Designing a minibinder against a Gemmobacter Hpt domain-containing protein

The target was an Hpt domain-containing protein from Gemmobacter, and the sequence used may cover just one domain of it.

Target sequence: MSMSETPGHSATTTRPDPLGAIRQRFLALADSYSVEIEILMEDAADPAQTAEALGEVGAIAHRVAGVAATLGFERLGDLAARLDRQLTEARRQGALSVDSHDGLIREFHAAMEDLLERGRR

Starting binder, 89 residues: PTELQRLVGENGPEARELVKEGKLAVRMVMHLNAGKPYDPAVIAEIERLADEYEAILKQKFPKIAELLKAELSEEIKEFAEEQAAIAAQ

Computed backbone of the complex, before any changes:
């Protein structure tokens, strides 16, 4: 099929999406991040593990914040950036706690799960 | 905290990382197969992964290996029951 694009022919040809493969690889990473966040929040409930577990959640948020907006996942990227800043500042102050961060972590996790559900449609 | 969590805390970061890896390996397969009907190949893969991490942990952390295997075995049973319930719908 040529580069001709009409309503009757759009079902047989599409323009290449140069970010499509990267987006799909990100969705595979997001599956892993989602499960890992659940495990980390279980660990964070133990006071002896809170700082380390929340630090690891922050690392996930940092990685997602670096790429999500570029891939068109604006809400997820915004939540990731907010969480990354919040956890980074709390870590610097020695103030990481579940109570302070649980709400934003749950929003971030829920946004990721919503993205994954839509990607499977 | 559970007995597993307490023992992991007492045994330091190597034990913590291996336990986290084992949970992630098993739970990732369940996550990717959530909402699907029972598939014995999927259950066998999850059981194999649980056995693999039990064996790795047993070398240095035998009680942790036992407790992780018990926890994952219960999760696998619950997952299989959820898949069977979907098949009955």

The site was mostly helical and strongly acidic. Target residues V35, I39 and L40 offered hydrophobic surface among the carboxylates of D31, E36, E42, D43, E52, E56 and E113, and the binder met them mainly with its second helix. All structures and outcomes described here were predicted by computation, and none was measured. Every substitution was made in the binder, starting from the best design so far.

1. K20I replaced a second-helix lysine that lay against target E36 and L40 and formed salt bridges with E36 and E56. The variant ranked far lower than the starting design, and no reliable binding pose emerged. Isoleucine keeps hydrocarbon surface but has no charge to offer the glutamates, which probably explains the loss.

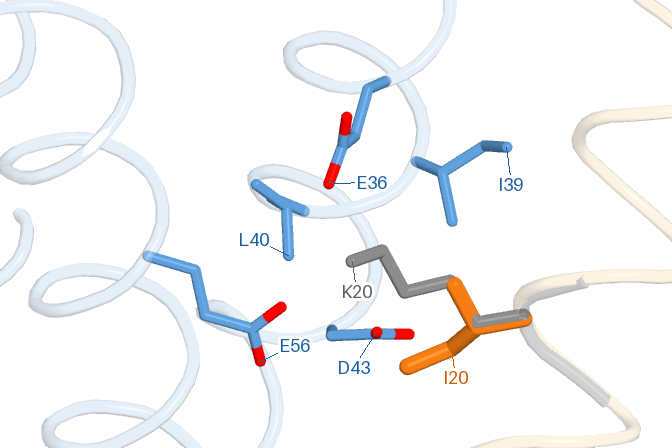
K20I overlaid on the earlier pose near target E36, L40 and E56, with the old side chain gray, the new one orange and target residues blue. Dashes in these pictures mark polar contacts in a single prediction; the description keeps to bonds found in a majority of the models.

2. K23R changed a lysine one helical turn along, which rested on target I39 and paired with E42. Predicted binding was greatly reduced, and the binder could not be placed with confidence. Since the charge was preserved, arginine's extra length or broad guanidinium group may have been the difficulty.

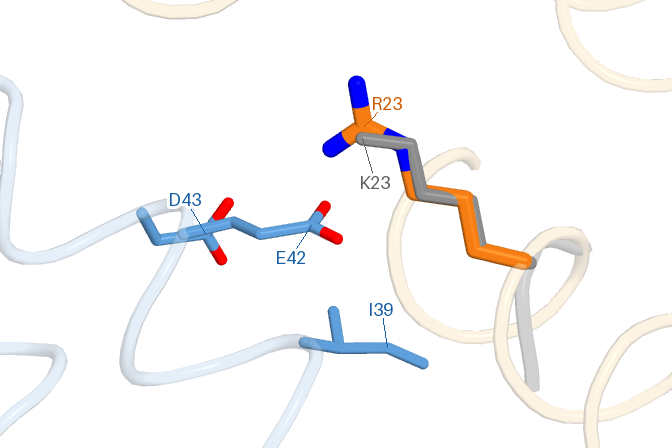
K23R overlaid on the earlier pose, beside target I39, E42 and D43.

3. R27H+H31R altered neighbouring turns of the same helix. Binder R27 had covered target I39 and formed a salt bridge with E42, while binder H31 had touched target D31 and V35 and hydrogen-bonded to D31. The pair ranked far lower, leaving the arrangement of the complex uncertain. This variant alone could not show which substitution was responsible.

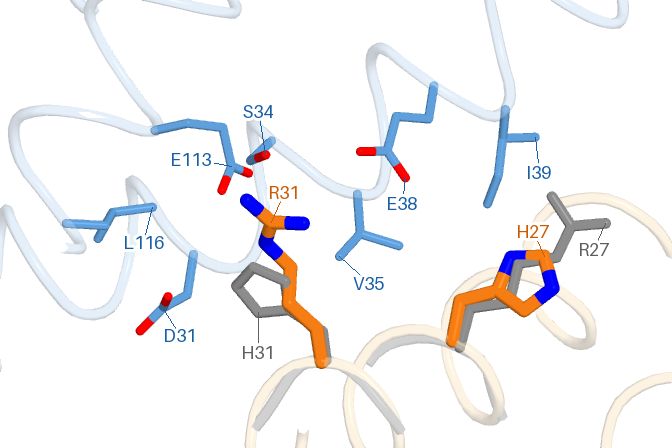
R27H+H31R overlaid on the earlier pose, with target D31, V35, I39 and E113.

4. R27K exchanged the arginine at target I39 and E42 for another positive residue. The modelled interaction got much weaker, with no dependable pose. Charge alone was evidently insufficient, perhaps because lysine is shorter and lacks arginine's flat, multiply hydrogen-bonding tip.

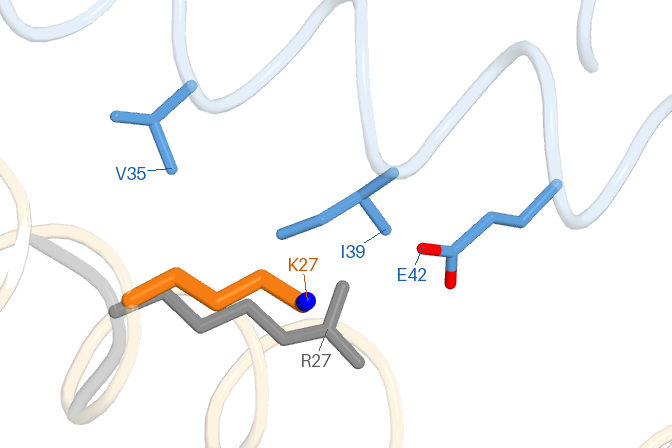
R27K near target V35, I39 and E42.

5. H31Q put glutamine in place of the histidine that lay on target V35 and hydrogen-bonded to target D31. This was expected to reduce affinity sharply, and the binder's position became unclear. Glutamine can hydrogen-bond too, but it has neither a ring for packing nor any ability to carry positive charge, and either might have mattered here.

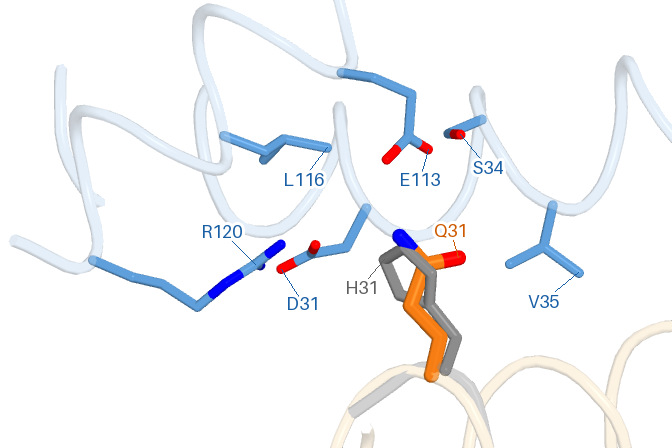
H31Q overlaid on the earlier pose, near target D31, V35 and E113.

6. Q5Y+R16T involved both of the first two helices. Binder Q5 had hydrogen-bonded to the backbone of target E42, and binder R16 had formed salt bridges with D43, E52 and E56 and a hydrogen bond to Q49. The variant ranked far lower and gave no trustworthy complex. Removing charge from that acidic cluster was a plausible cause, although the effect of Q5Y could not be separated.

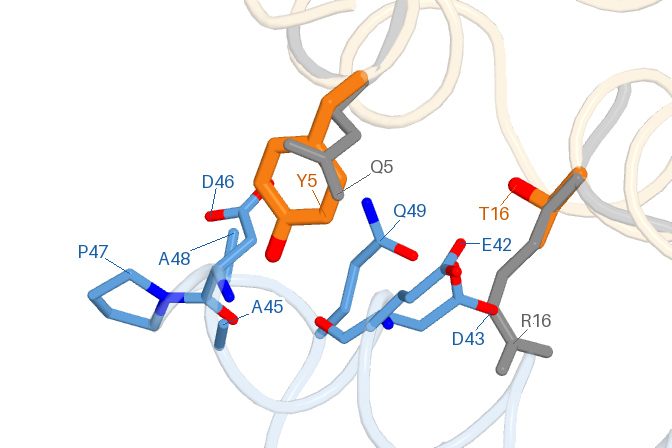
Q5Y+R16T overlaid on the earlier pose, near target E42, D43 and Q49.

7. R27A cut the side chain that reached target I39 and E42 down to a methyl group. Predicted binding fell steeply, and no convincing pose was found. Alanine can supply neither the salt bridge nor the long stem for packing. Together with the lysine result, this suggested a need for arginine's particular reach and shape.

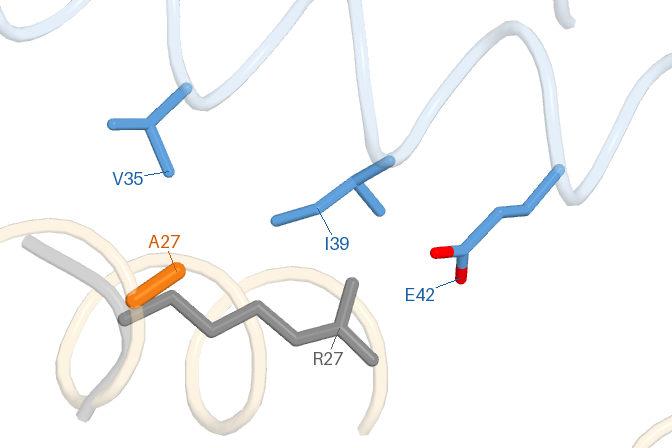
R27A overlaid on the earlier pose, beside target V35, I39 and E42.

8. R16I changed only the arginine that engaged target D43, Q49, E52 and E56. The modelled interaction became far weaker, and the docking was uncertain. A hydrophobic side chain would leave these carboxylates without a partner, so the result supported the inference that they need a positive charge nearby.

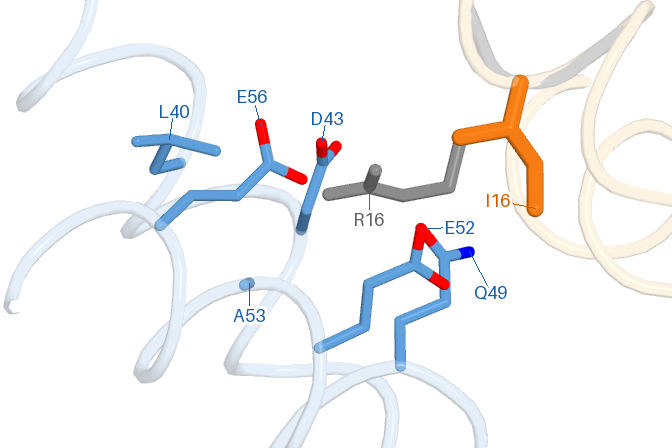
R16I overlaid on the earlier pose, among target D43, Q49, E52 and E56.

9. K23R+Y38F combined a change to the lysine at target I39 and E42 with one at a binder loop tyrosine that had no consistent target contact. The combination ranked far lower, again without a secure pose. K23R had done the same alone, so Y38F offered no visible rescue, and its own effect remained unknown.

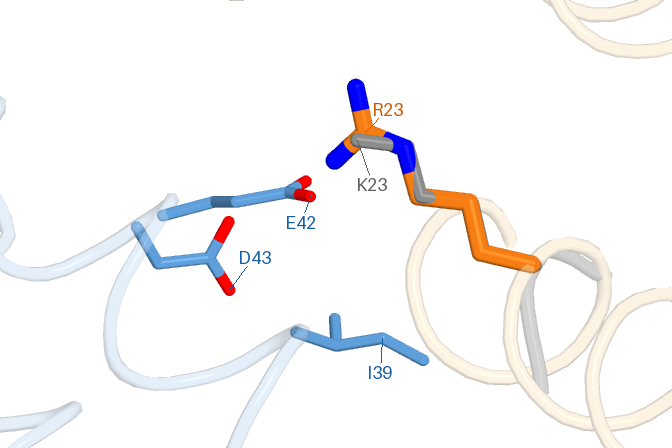
K23R overlaid on the earlier pose, with target I39, E42 and D43.

10. H31R, this time alone, replaced the histidine in contact with target D31 and V35. Predicted binding was improved, and the variant became the best design so far. The arginine kept that packing and formed salt bridges with target D31 and E113, which probably outweighed its closeness to the positive target R120. Binder M28 also gained contact with V35, while binder L32 lost its contact with D31. In hindsight, R27H was the likely problem in variant 3.

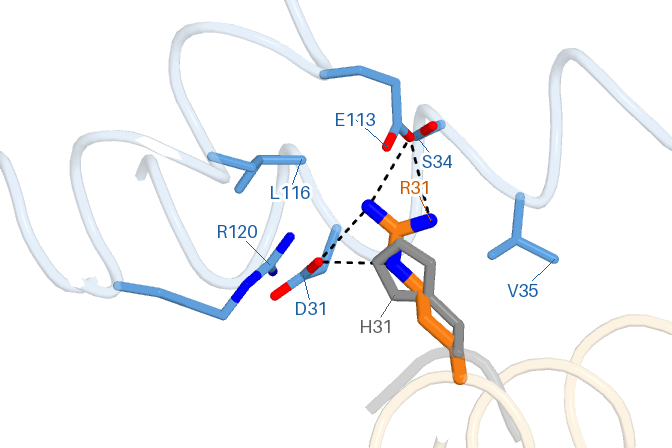
H31R among target D31, V35, E113 and R120.

11. G9A+L32R was added to the H31R design. Binder G9, in the first helix, had only grazed target D46 and Q49, and binder L32 no longer had a steady contact. The variant ranked higher, and both substitutions were carried forward. The new A9 lightly touched target D46, A48 and Q49, R32 formed a salt bridge with target D31, and an unfavorable approach of binder E71 to target E42 disappeared. Alanine may have steadied the helix and arginine suited the acidic surface, but neither could be credited separately.

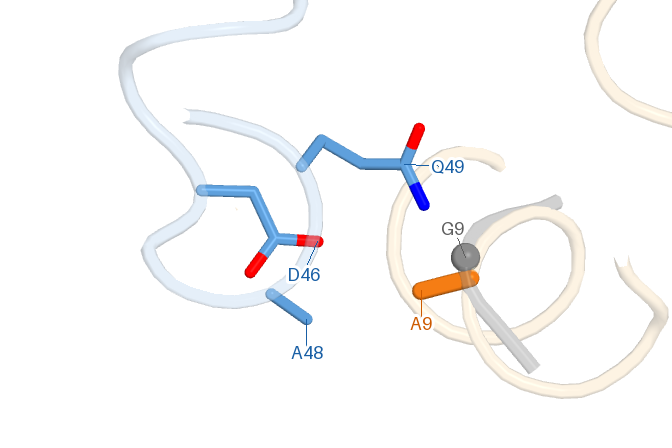
G9A beside target D46, A48 and Q49.

12. R32Y replaced the newly introduced arginine that paired with target D31. Predicted binding was essentially unchanged, and R32 was retained. Tyrosine only brushed D31, so the salt bridge at this position appeared to contribute little.

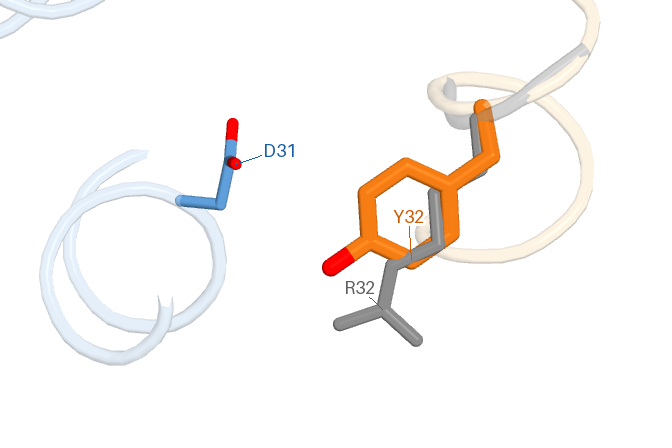
R32Y beside target D31.

13. R16Y+K23R changed the arginine at target D43, Q49, E52 and E56, along with the lysine that now simply rested on I39. The pair was expected to reduce affinity greatly. Binder Y16 lay against D43, Q49 and E52 and hydrogen-bonded to D43, but the salt bridges from this position were gone. Binder R23 kept the I39 contact and paired with D43, while binder P1 lost target D46 and R32 lost target D31. The added contacts apparently could not compensate, and either substitution could have caused the drop.

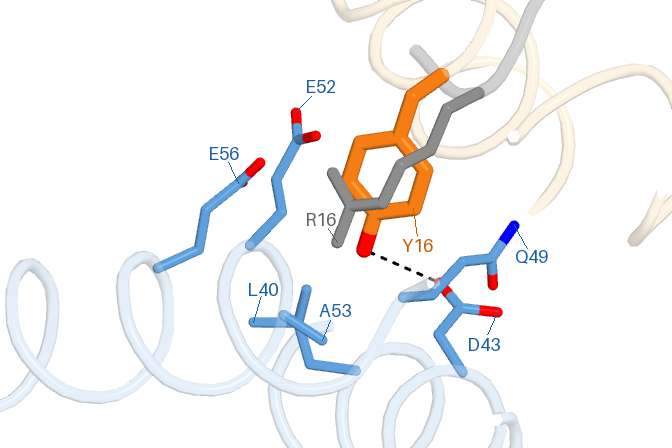
R16Y among target D43, Q49, E52 and E56.

14. K23M put an uncharged chain of similar length in place of the lysine on target I39. The modelled interaction got weaker. Methionine made only glancing contact with I39, and binder R32 lost its salt bridge. Given the arginine results, this position seemed to favor lysine's combination of a slim stem and a positive tip near acidic residues.

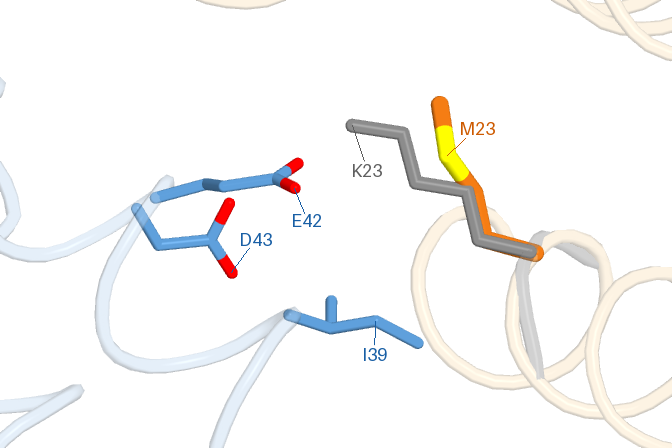
K23M near target I39, E42 and D43.

15. R6K+L24F changed a first-helix arginine with no lasting target contact and a second-helix leucine that sat against target V35, E36 and I39. The variant ranked lower. Binder K6 remained clear of the target, while F24 touched target S32 and V35 but not E36 or I39. Binder K20 lost its hold on E36, and R32 lost its salt bridge. The bulkier ring may have fitted poorly and disturbed its neighbours, though L24F was not tested alone.

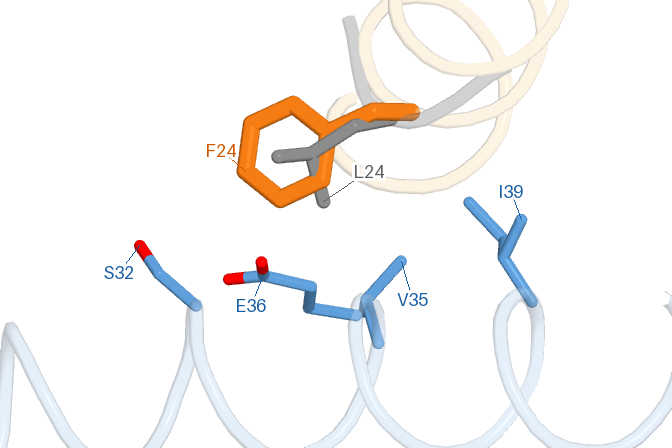
L24F near target S32, V35, E36 and I39.

16. R6E reversed the charge of that same first-helix arginine, which had no regular partner on the target. The ranking stayed about level, and the substitution was not kept. Glutamate made no steady contact either, consistent with a tolerant position outside the interface. The salt bridge from binder R32 to target D31 vanished here too, again at no evident cost.

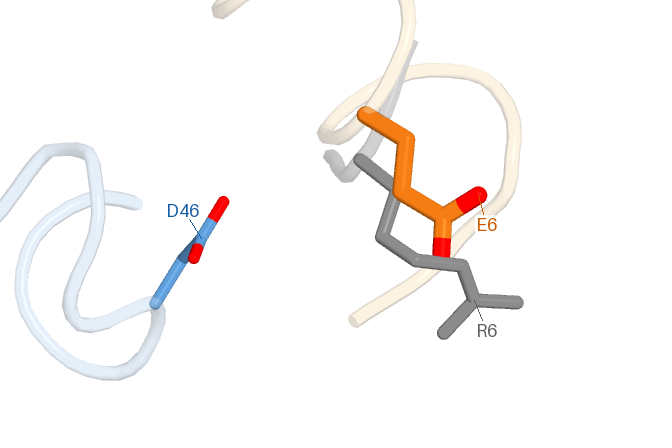
R6E with target D46.

17. R6Y+K20A changed the non-contacting arginine and the lysine that formed salt bridges with target E36 and E56. Predicted binding was much reduced. Binder Y6 made no steady contact, and A20 only skimmed target I39. Binder E17 no longer sat near target E56, but binder E71 again approached the like-charged E42. Given the K20I and R6E results, the missing lysine was the likelier cause.

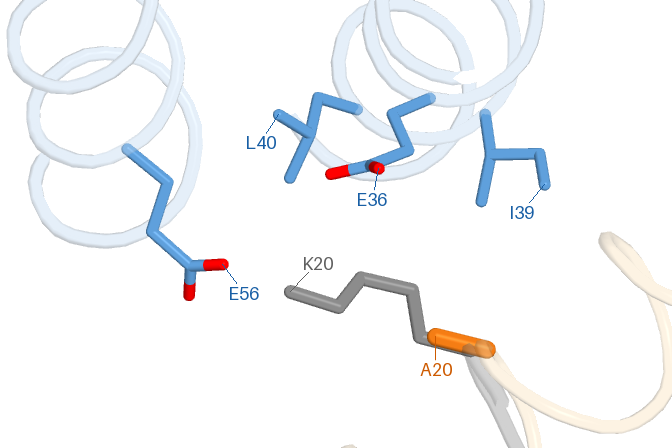
K20A near target E36, I39, L40 and E56.

18. K23P placed proline within the second helix, where lysine had lain on target I39. The variant ranked far lower, and its binding mode could not be established. Proline removes the charge and cannot donate a backbone hydrogen bond, so it probably distorted the helix carrying most of the interface.

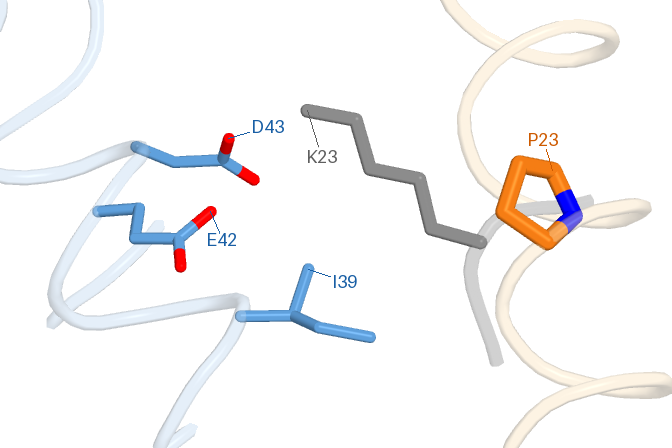
K23P overlaid on the earlier pose, near target I39, E42 and D43.

The best design overall was variant 11, carrying G9A+H31R+L32R. It ranked far higher than the starting design, and its interface was predicted with confidence.

Final binder: PTELQRLVAENGPEARELVKEGKLAVRMVMRRNAGKPYDPAVIAEIERLADEYEAILKQKFPKIAELLKAELSEEIKEFAEEQAAIAAQ

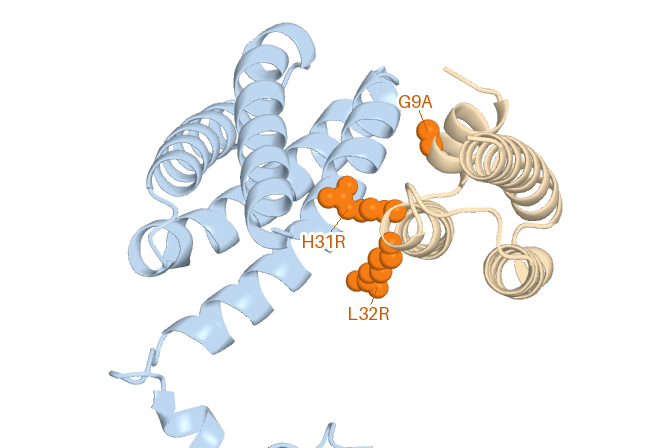
The final complex, with the target pale blue, the binder pale orange and side chains that differ from the start shown as orange spheres.

For this target, the predictions favored a helix that laid hydrocarbon surface over V35 and I39 and reached the surrounding carboxylates with long, positive side chains. On the binder, that meant arginine at 16 for target D43, E52 and E56, lysine at 20 for E36 and E56, lysine at 23 over I39, arginine at 27 for I39 and E42, and arginine at 31 for D31 and E113. Binder L24 and M28 supplied hydrophobic packing, with leucine apparently suiting 24 better than phenylalanine. Binder positions 6 and 32 looked tolerant, and alanine at 9 was favored only as tested, together with R32. The predictions argued against removing the charge at 16, 20, 23 or 27, placing glutamine at 31, putting proline in the binding helix, or treating lysine and arginine as interchangeable at 23 and 27.